User: How does this 65-residue minibinder sit on its target, a DUF4252 domain-containing protein from Flavobacterium?

Target: MKNIIALSLALFLVSCGVKTPYAAFKKENKEQVAVSFGASRFLVKTIVGKKEFESLNSQVSGIKKFHILVSKPNPELLKENFKVFLKENDFEEIFQVNNVKDKVRIYSFEKGEDLKELLIEIENDSEIVLLKVQGDLKINDLGSLTAFNDLK

Starting binder: MKRIEEMLLRIAREILKESGPESPKARKVVSLLLLFVSVMIAVDGDSDEEIKKELRELIREVINN

Here is the predicted structure of the unmutated complex.
């Protein structure tokens, strides 16, 4: 079976144990997680092509890895634990869309003066989706993002 | 995973529609969402052609502004 999905999940879920607060959060809440996996930035190139990847990456440069988590339905405990995780780990909310069917929030984590992670939370009536990028993110790309607080 | 891909594309389209593709903030947020859709398509191994078509259209809108 050519199931790269299962291999990718196994690779990052078990790699090196719990090294970050986010990895610990995921492990502690795995019973309410339907899907969780990571991927390198190079995987994007296989889908969109090199030129498109470089153009998208110029909007937010320095991304090395993507992590995706999709909850099981009605993940009340996961949602509460995520709020605690954000507070305990000094994530700062830098973007919010007040709309509609989906609530989107973006949080940033800095280490010293370096922006290391962005975490996108998407919440609807039945589930939460967490999208995380990590790397050495450039502040000038994110300065514009942090000023974007309301689309309407 | 197709529903998540569709959800992200819907959100990206809504952001571009409300802010316009010239908005630097909208382009950055939408670019992040489109990168994630690309990752999900790659991990799924095979995806709906309508999803790939919409992804390419949104990328083109971001790139051309």
């Amino acid at each position: 079976m050519k199931n790269i999905i299962a291999l990718s999940l196994a690779l990052f879920l078990v790699s090196c144990g719990v090294k970050t607060p986010y990895a610990a959060f995921k492990k502690e809440n795995k019973e309410q997680v339907a899907v969780s996996f990571g991927a390198s930035r190079f995987l994007v190139k296989t889908i969109v092509g090199k030129k498109e990847f470089e153009s998208l990456n110029s909007q937010v440069s320095g991304i090395k890895k993507f992590h995706i988590l999709v909850s099981k339905p009605n993940p009340e405990l996961l949602k509460e634990n995520f709020k605690v995780f954000l507070k305990e780990n000094d994530f700062e909310e830098i973007f919010q869309v007040n709309n509609v069917k989906d609530k989107v929030r973006i949080y940033s984590f800095e280490k010293g003066e370096d922006l290391k992670e962005l975490l996108i939370e998407i919440e609807n009536d039945s589930e939460i989706v967490l999208l995380k990028v990590q790397g050495d993110l450039k502040i000038n790309d994110l300065g514009s993002l942090t000023a974007f607080n309301d689309l309407k | 995973m197709k529903r998540i891909e569709e959800m992200l594309l819907r959100i990206a389209r809504e952001i571009l529609k409300e802010s316009g593709p010239e908005s630097p903030k909208a382009r950055k947020v939408v670019s992040l969402l489109l990168l994630f859709v690309s990752v999900m398509i790659a991990v799924d191994g095979d995806s709906d052609e309508e999803i790939k078509k919409e992804l390419r259209e949104l990328i083109r809108e971001v790139i051309n502004n």

Reply: Every structure and outcome here is a computational prediction, not a measurement. The binder's first helix lays I4, M7, L8 and I11 against the target's hydrophobic strands. Its second helix runs between those strands and the target's helices, contributing V29, L32, L35 and F36. The third adds I59 and I63 near target E52. This design is the reference until a mutant improves on it.

User: Binder K28 touches target Q59, D141 and S144, while binder S31 meets target L56 and Q59. What do K28R and S31Q do?

Reply: Predicted affinity falls, so the reference stays. Glutamine keeps serine's partners, but arginine retains only target Q59, and binder L32 loses target V60 and V133. The larger side chains may disturb nearby packing, though their effects cannot be separated.

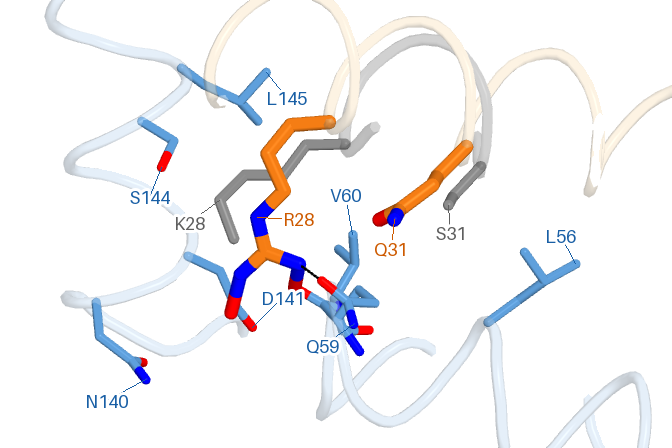
K28R and S31Q near target L56, Q59 and D141, with old side chains gray, new ones orange and target residues blue. Each close-up shows one of several predicted models, with close polar atoms joined by dashes; the text goes by what most predictions agree on, which may be fewer bonds.

User: What about E18L and A42G? The glutamate rests against target K152, the alanine against target L43 and I47.

Reply: The pair is predicted to be neutral and is not kept. Both new residues only graze the target, which suggests that neither original contact contributes much.

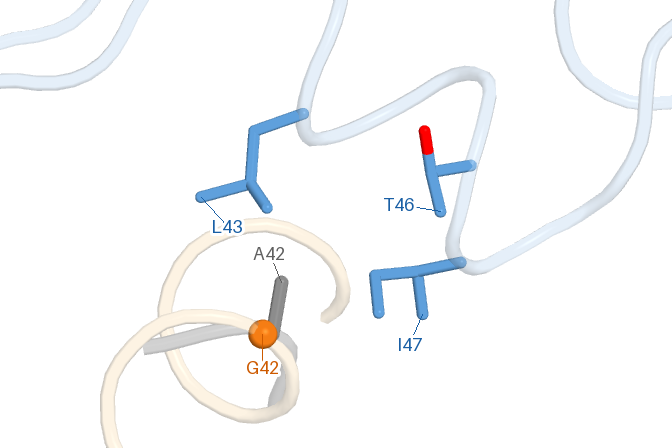
A42G beside target L43, T46 and I47.

User: Binder I41 touches target I47, and binder I59 touches target V48, E52 and L56. How do I41T and I59L fare?

Reply: They are computed to be unfavorable, and both are dropped. Threonine finds no stable partner, and leucine misses target V48. Thinner hydrophobic cover over this target helix is a likely cause.

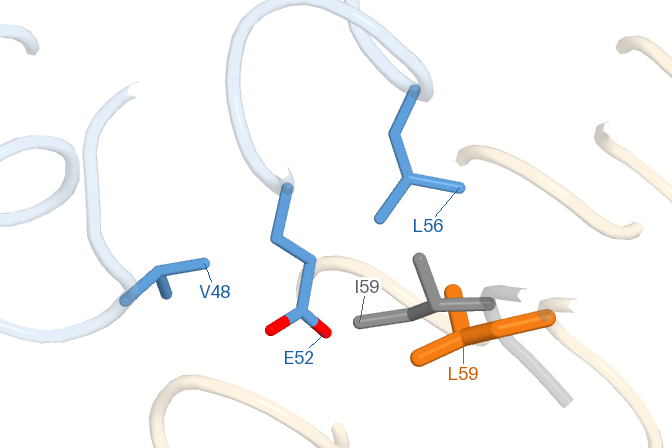
I59L with target V48, E52 and L56.

User: And I4K with L32F? The isoleucine lies on target V70 and V129, the leucine on target V60, I120 and V133.

Reply: Predicted affinity falls sharply, leaving the reference in place. Lysine forms a salt bridge with target E127, while binder R3 loses its own. Phenylalanine trades target V133 for L118, L142 and L145. Charge on a hydrophobic patch, extra bulk in the middle of the interface, or both could be responsible.

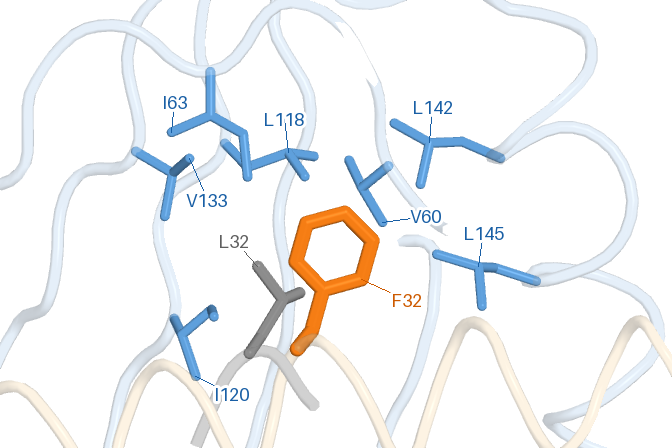
L32F among target V60, L118, I120 and V133.

User: What happens with E18N, next to target K152, and S31F, next to target L56 and Q59?

Reply: This mutant is predicted to be deleterious and is set aside. Asparagine hardly reaches the target. Phenylalanine keeps serine's partners, but binder L34 loses target L56, so the ring may be crowding its neighbors.

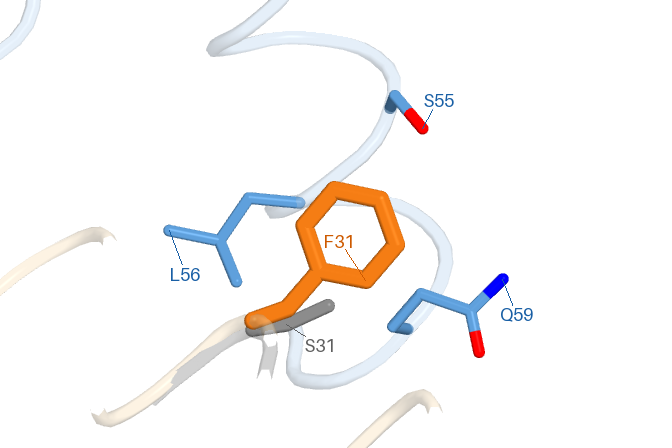
S31F alongside target S55, L56 and Q59.

User: Binder K25 hydrogen-bonds to the backbone of target A147 and touches F148. Binder L35 meets target V44, F53, L56 and F66. What do K25Q and L35M give?

Reply: Predicted affinity rises, and this mutant becomes the reference. Glutamine keeps target F148 without the hydrogen bond. Methionine exchanges target F53 for target I63, and binder K28 gains target V60. A flexible, unbranched side chain may fit this hydrophobic pocket better, but the credit belongs to the pair.

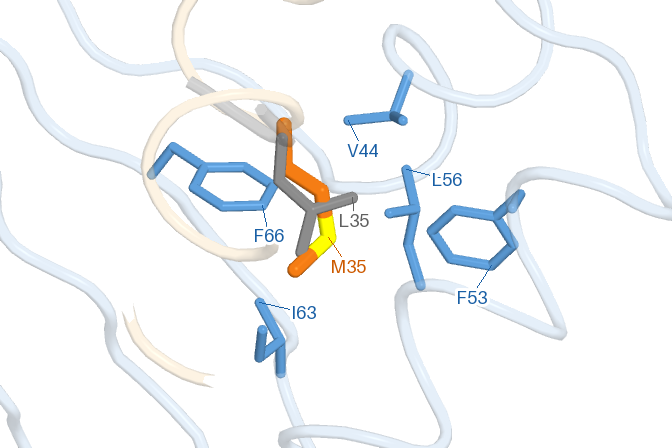
L35M among target V44, F53, L56, I63 and F66.

User: From there, what about F36D and I41M? The ring contacts target F66, I68, L131, K132 and V133, and the isoleucine contacts target I47.

Reply: Predicted affinity holds about level, so neither is adopted. Methionine keeps target I47, while aspartate touches only target L131. The contacts do not readily explain why a charge is tolerated here, although gains elsewhere, such as binder I15 against target L151, might compensate.

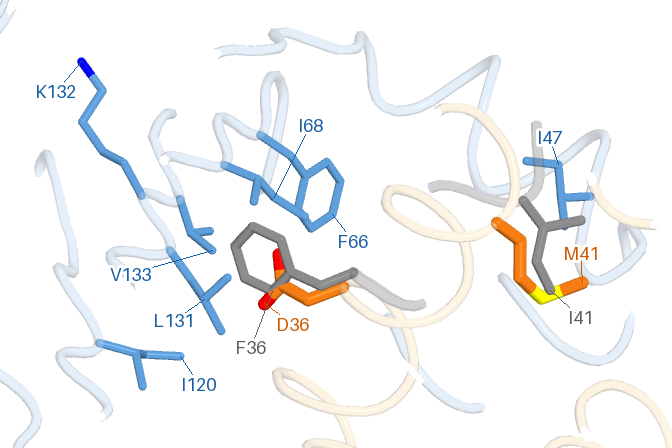
F36D and I41M with target I47, F66, I68 and L131.

User: Binder S38 sits on target V44 and I47, and binder A42 on target L43 and I47. How does S38A with A42G compare?

Reply: It is predicted to be neutral, and the reference stands. Alanine keeps serine's partners, suggesting the hydroxyl is dispensable. Glycine again makes only glancing contact.

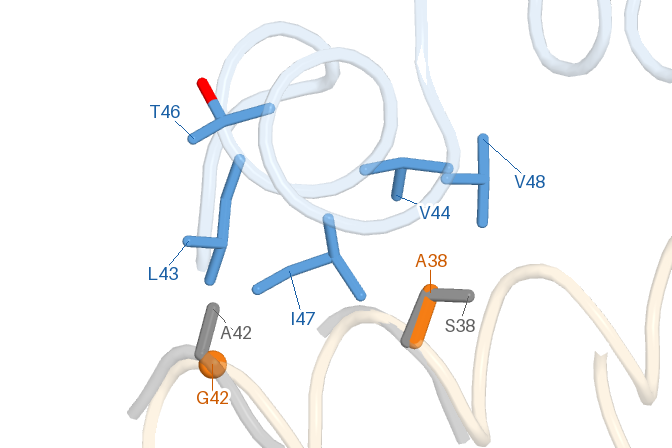
S38A and A42G facing target L43, V44 and I47.

User: What of M7I and L55V? The methionine lies against target I122 and V129, while the leucine just brushes target I47 and V48.

Reply: The combination is computed to be unfavorable and is discarded. Isoleucine loses both of methionine's hydrophobic partners, and valine remains marginal. A shorter, branched residue at binder position 7 may lack the reach to cover the strands.

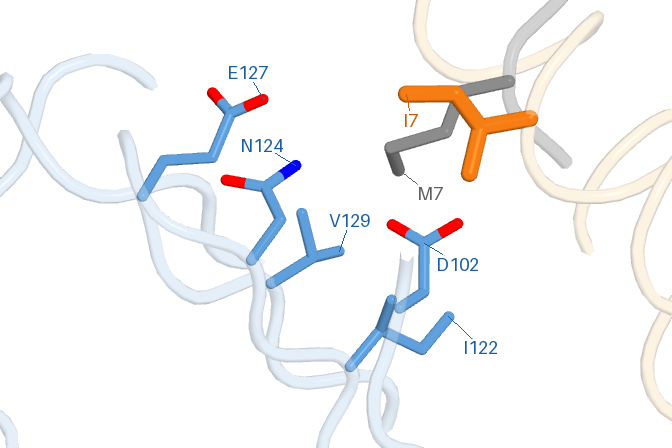
M7I near target D102, I122, E127 and V129.

User: Suppose that methionine changes by M7F instead, together with Q25D, where glutamine touches target F148.

Reply: Predicted affinity is essentially unchanged, as is the reference. Phenylalanine reaches target D102, I122 and N124, and aspartate shifts to target L145. Unlike isoleucine, the ring preserves contact with target I122, which may be what this position needs.

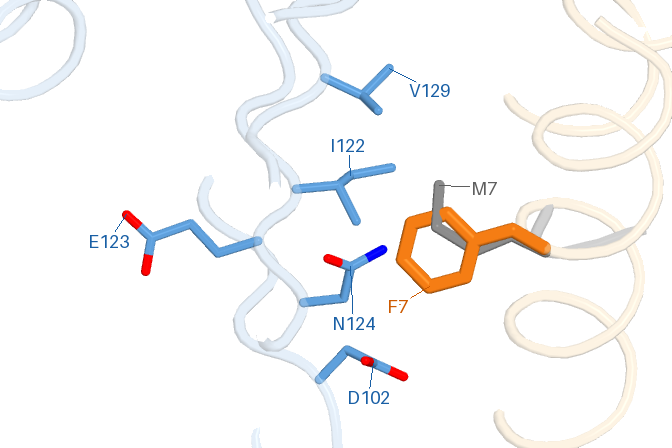
M7F beside target D102, I122 and N124.

User: Binder V29 contacts target F95 and I106, and binder L32 contacts target V60 and I120. What follows from V29I and L32R?

Reply: They are predicted to be strongly deleterious and are rejected. The binder cannot be placed reliably, so its new contacts are unknown. Burying arginine among hydrophobic residues is the likelier problem, though V29I is not tested alone.

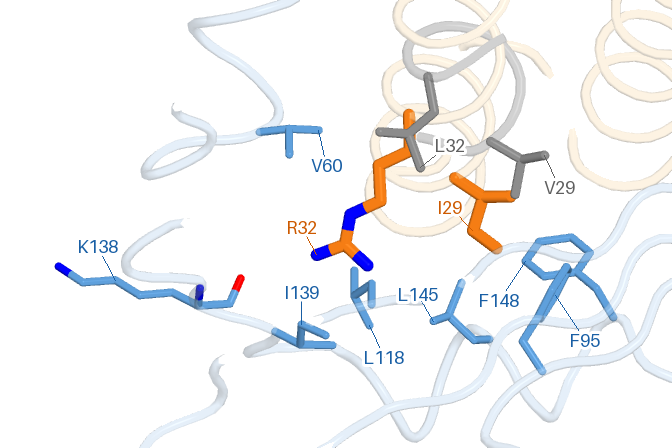
L32R and V29I with target V60, F95 and L118.

User: And I15R with K28E? The isoleucine touches target V97. The lysine touches target V60 and hydrogen-bonds to the backbone of target Q59 and D141.

Reply: Predicted affinity falls steeply, and the reference is retained. Arginine has no consistent partner, while glutamate moves to target I139 and the N140 backbone. Plausibly, one change sacrifices hydrophobic contact and the other is repelled by target D141.

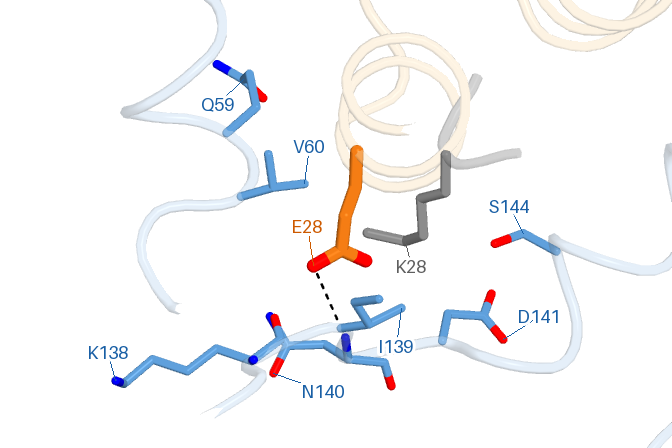
K28E near target Q59, I139, N140 and D141.

User: Binder L8 and F36 both touch target L131, with the ring also covering target F66, I68, K132 and V133. How do L8R and F36L do?

Reply: This pair is computed to be highly unfavorable and goes no further. No dependable binding arrangement emerges. Arginine probably suits the hydrophobic strand surface poorly, but the leucine at binder position 36 may also contribute.

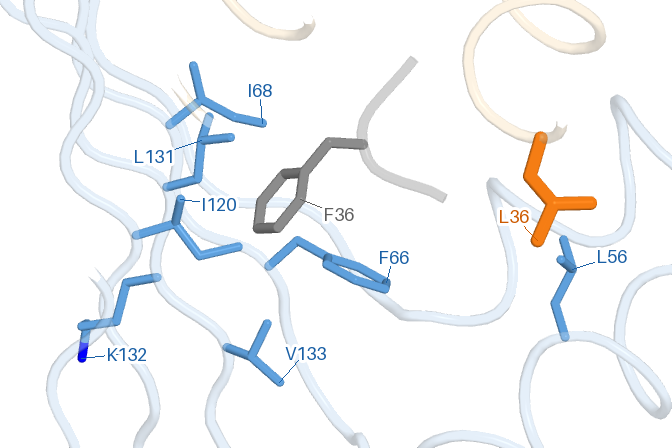
F36L laid onto the reference's pose, with target F66, I68 and L131.

User: What about I11R and V43W? The isoleucine meets target D102, V104 and I122, and the valine meets target F37.

Reply: Predicted affinity falls, so neither carries forward. Arginine gains a salt bridge and a backbone hydrogen bond with target D102 but loses V104 and I122. Tryptophan keeps target F37 and adds V35. The new polar bonds may not repay the lost hydrophobic packing.

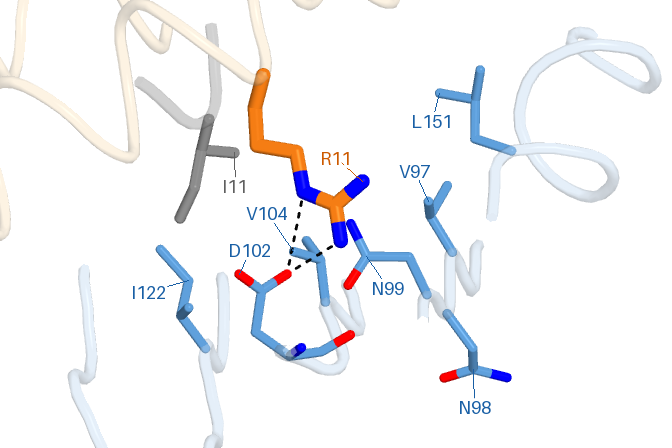
I11R next to target D102, V104 and I122.

User: Binder S31 now touches only target Q59, while binder F36 still spans target F66, I68, L131, K132 and V133. What do S31T and F36N do?

Reply: They are predicted to be beneficial, making this the new reference. Threonine contacts target L56, Q59 and V60, and asparagine keeps target F66 and L131. Hydrogen bonds appear from binder E14 to target N99 and from binder R27 to target Q59. Threonine's extra methyl may fill a small gap, and removing the ring may let the helix settle, but neither change is isolated.

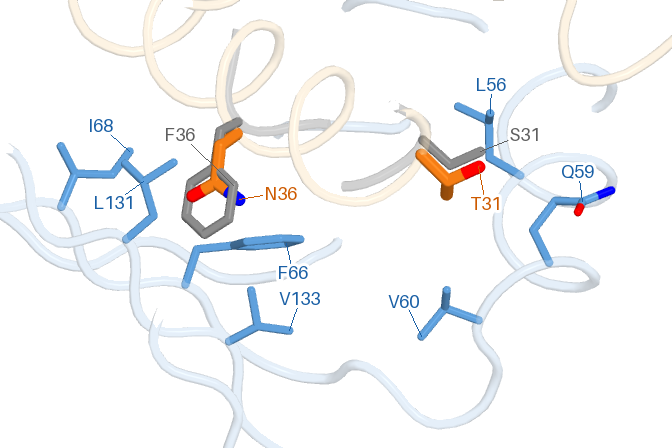
F36N and S31T with target L56, Q59, V60, F66 and L131.

User: Here binder E18 forms a salt bridge with target K152, and binder K53 has no regular partner. What about E18Q and K53R?

Reply: The result is predicted to be neutral, so the reference holds. Neither new residue engages the target consistently. The lost salt bridge seems to be worth little, as is common where water competes for the charges.

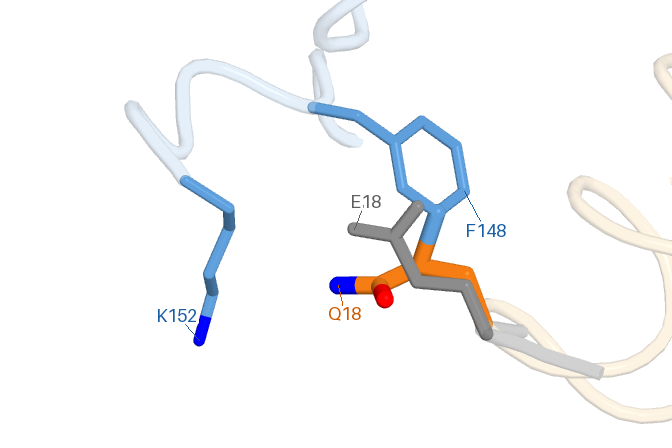
E18Q near target F148 and K152.

User: How about T31K and N36L, replacing the threonine against target L56, Q59 and V60 and the asparagine against target F66 and L131?

Reply: Predicted affinity falls a long way, and both are dropped. The modelled placement is too uncertain to assign contacts. Lysine may be too large, since glutamine and phenylalanine at binder position 31 also appear in losing mutants. However, both mutants with leucine at binder position 36 fare very poorly, so either change could be at fault.

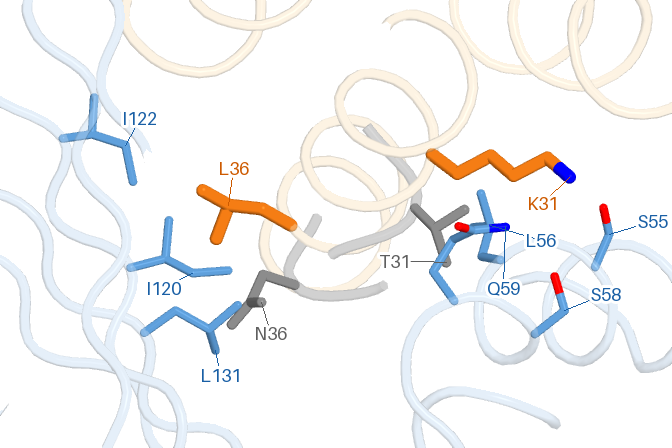
N36L and T31K with target L56, Q59, I120 and L131.

User: Binder K28 lies against target V60 and D141, and binder V62 against target Q59. What comes of K28R and V62I?

Reply: Predicted affinity barely moves, and the reference remains. Arginine keeps target V60 and hydrogen-bonds to S144, while isoleucine keeps target Q59. This tolerance hints that S31Q drives the loss when paired with K28R, although the surrounding sequence differs.

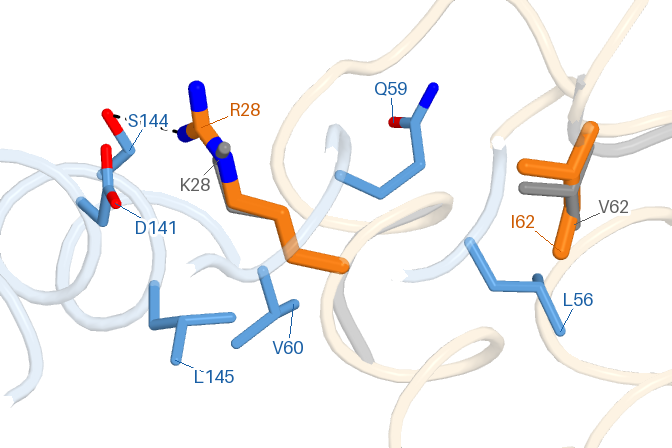
K28R and V62I near target Q59, V60, D141 and S144.

User: Which design comes out best overall, and what does this target want from a binder?

Reply: The best carries K25Q, S31T, L35M and F36N. Its predicted affinity exceeds the starting design's, and its interface is modelled with confidence.

Final binder: MKRIEEMLLRIAREILKESGPESPQARKVVTLLLMNVSVMIAVDGDSDEEIKKELRELIREVINN

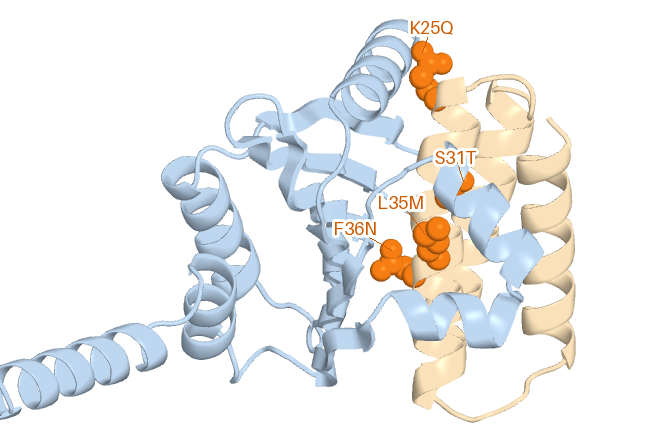
The whole final complex, with the target pale blue, the binder pale orange and side chains that differ from the start as orange spheres.

Because the changes come in pairs, preferences at single positions are inferences. The predictions favor a hydrophobic face on the first helix, with binder I4, L8 and I11 against the target's strands, and methionine or phenylalanine at position 7 to reach target I122. On the second helix they favor binder V29, L32 and M35 in hydrophobic surroundings, a compact threonine at 31, and lysine or arginine at 28 near target D141. Binder position 36 accepts a small polar residue despite its nonpolar neighbors. Hydrophobic cover of target I47 and V48 by binder I41 and I59 also appears useful, while binder positions 18, 38 and 42 are more forgiving.

The predictions argue against positive charges at binder positions 4, 8, 11, 15 and 32, a negative charge at 28, large side chains at 31, a ring at 32, and possibly leucine at 36. Overall, they favor preserving well-fitted hydrophobic packing over trading it for a salt bridge.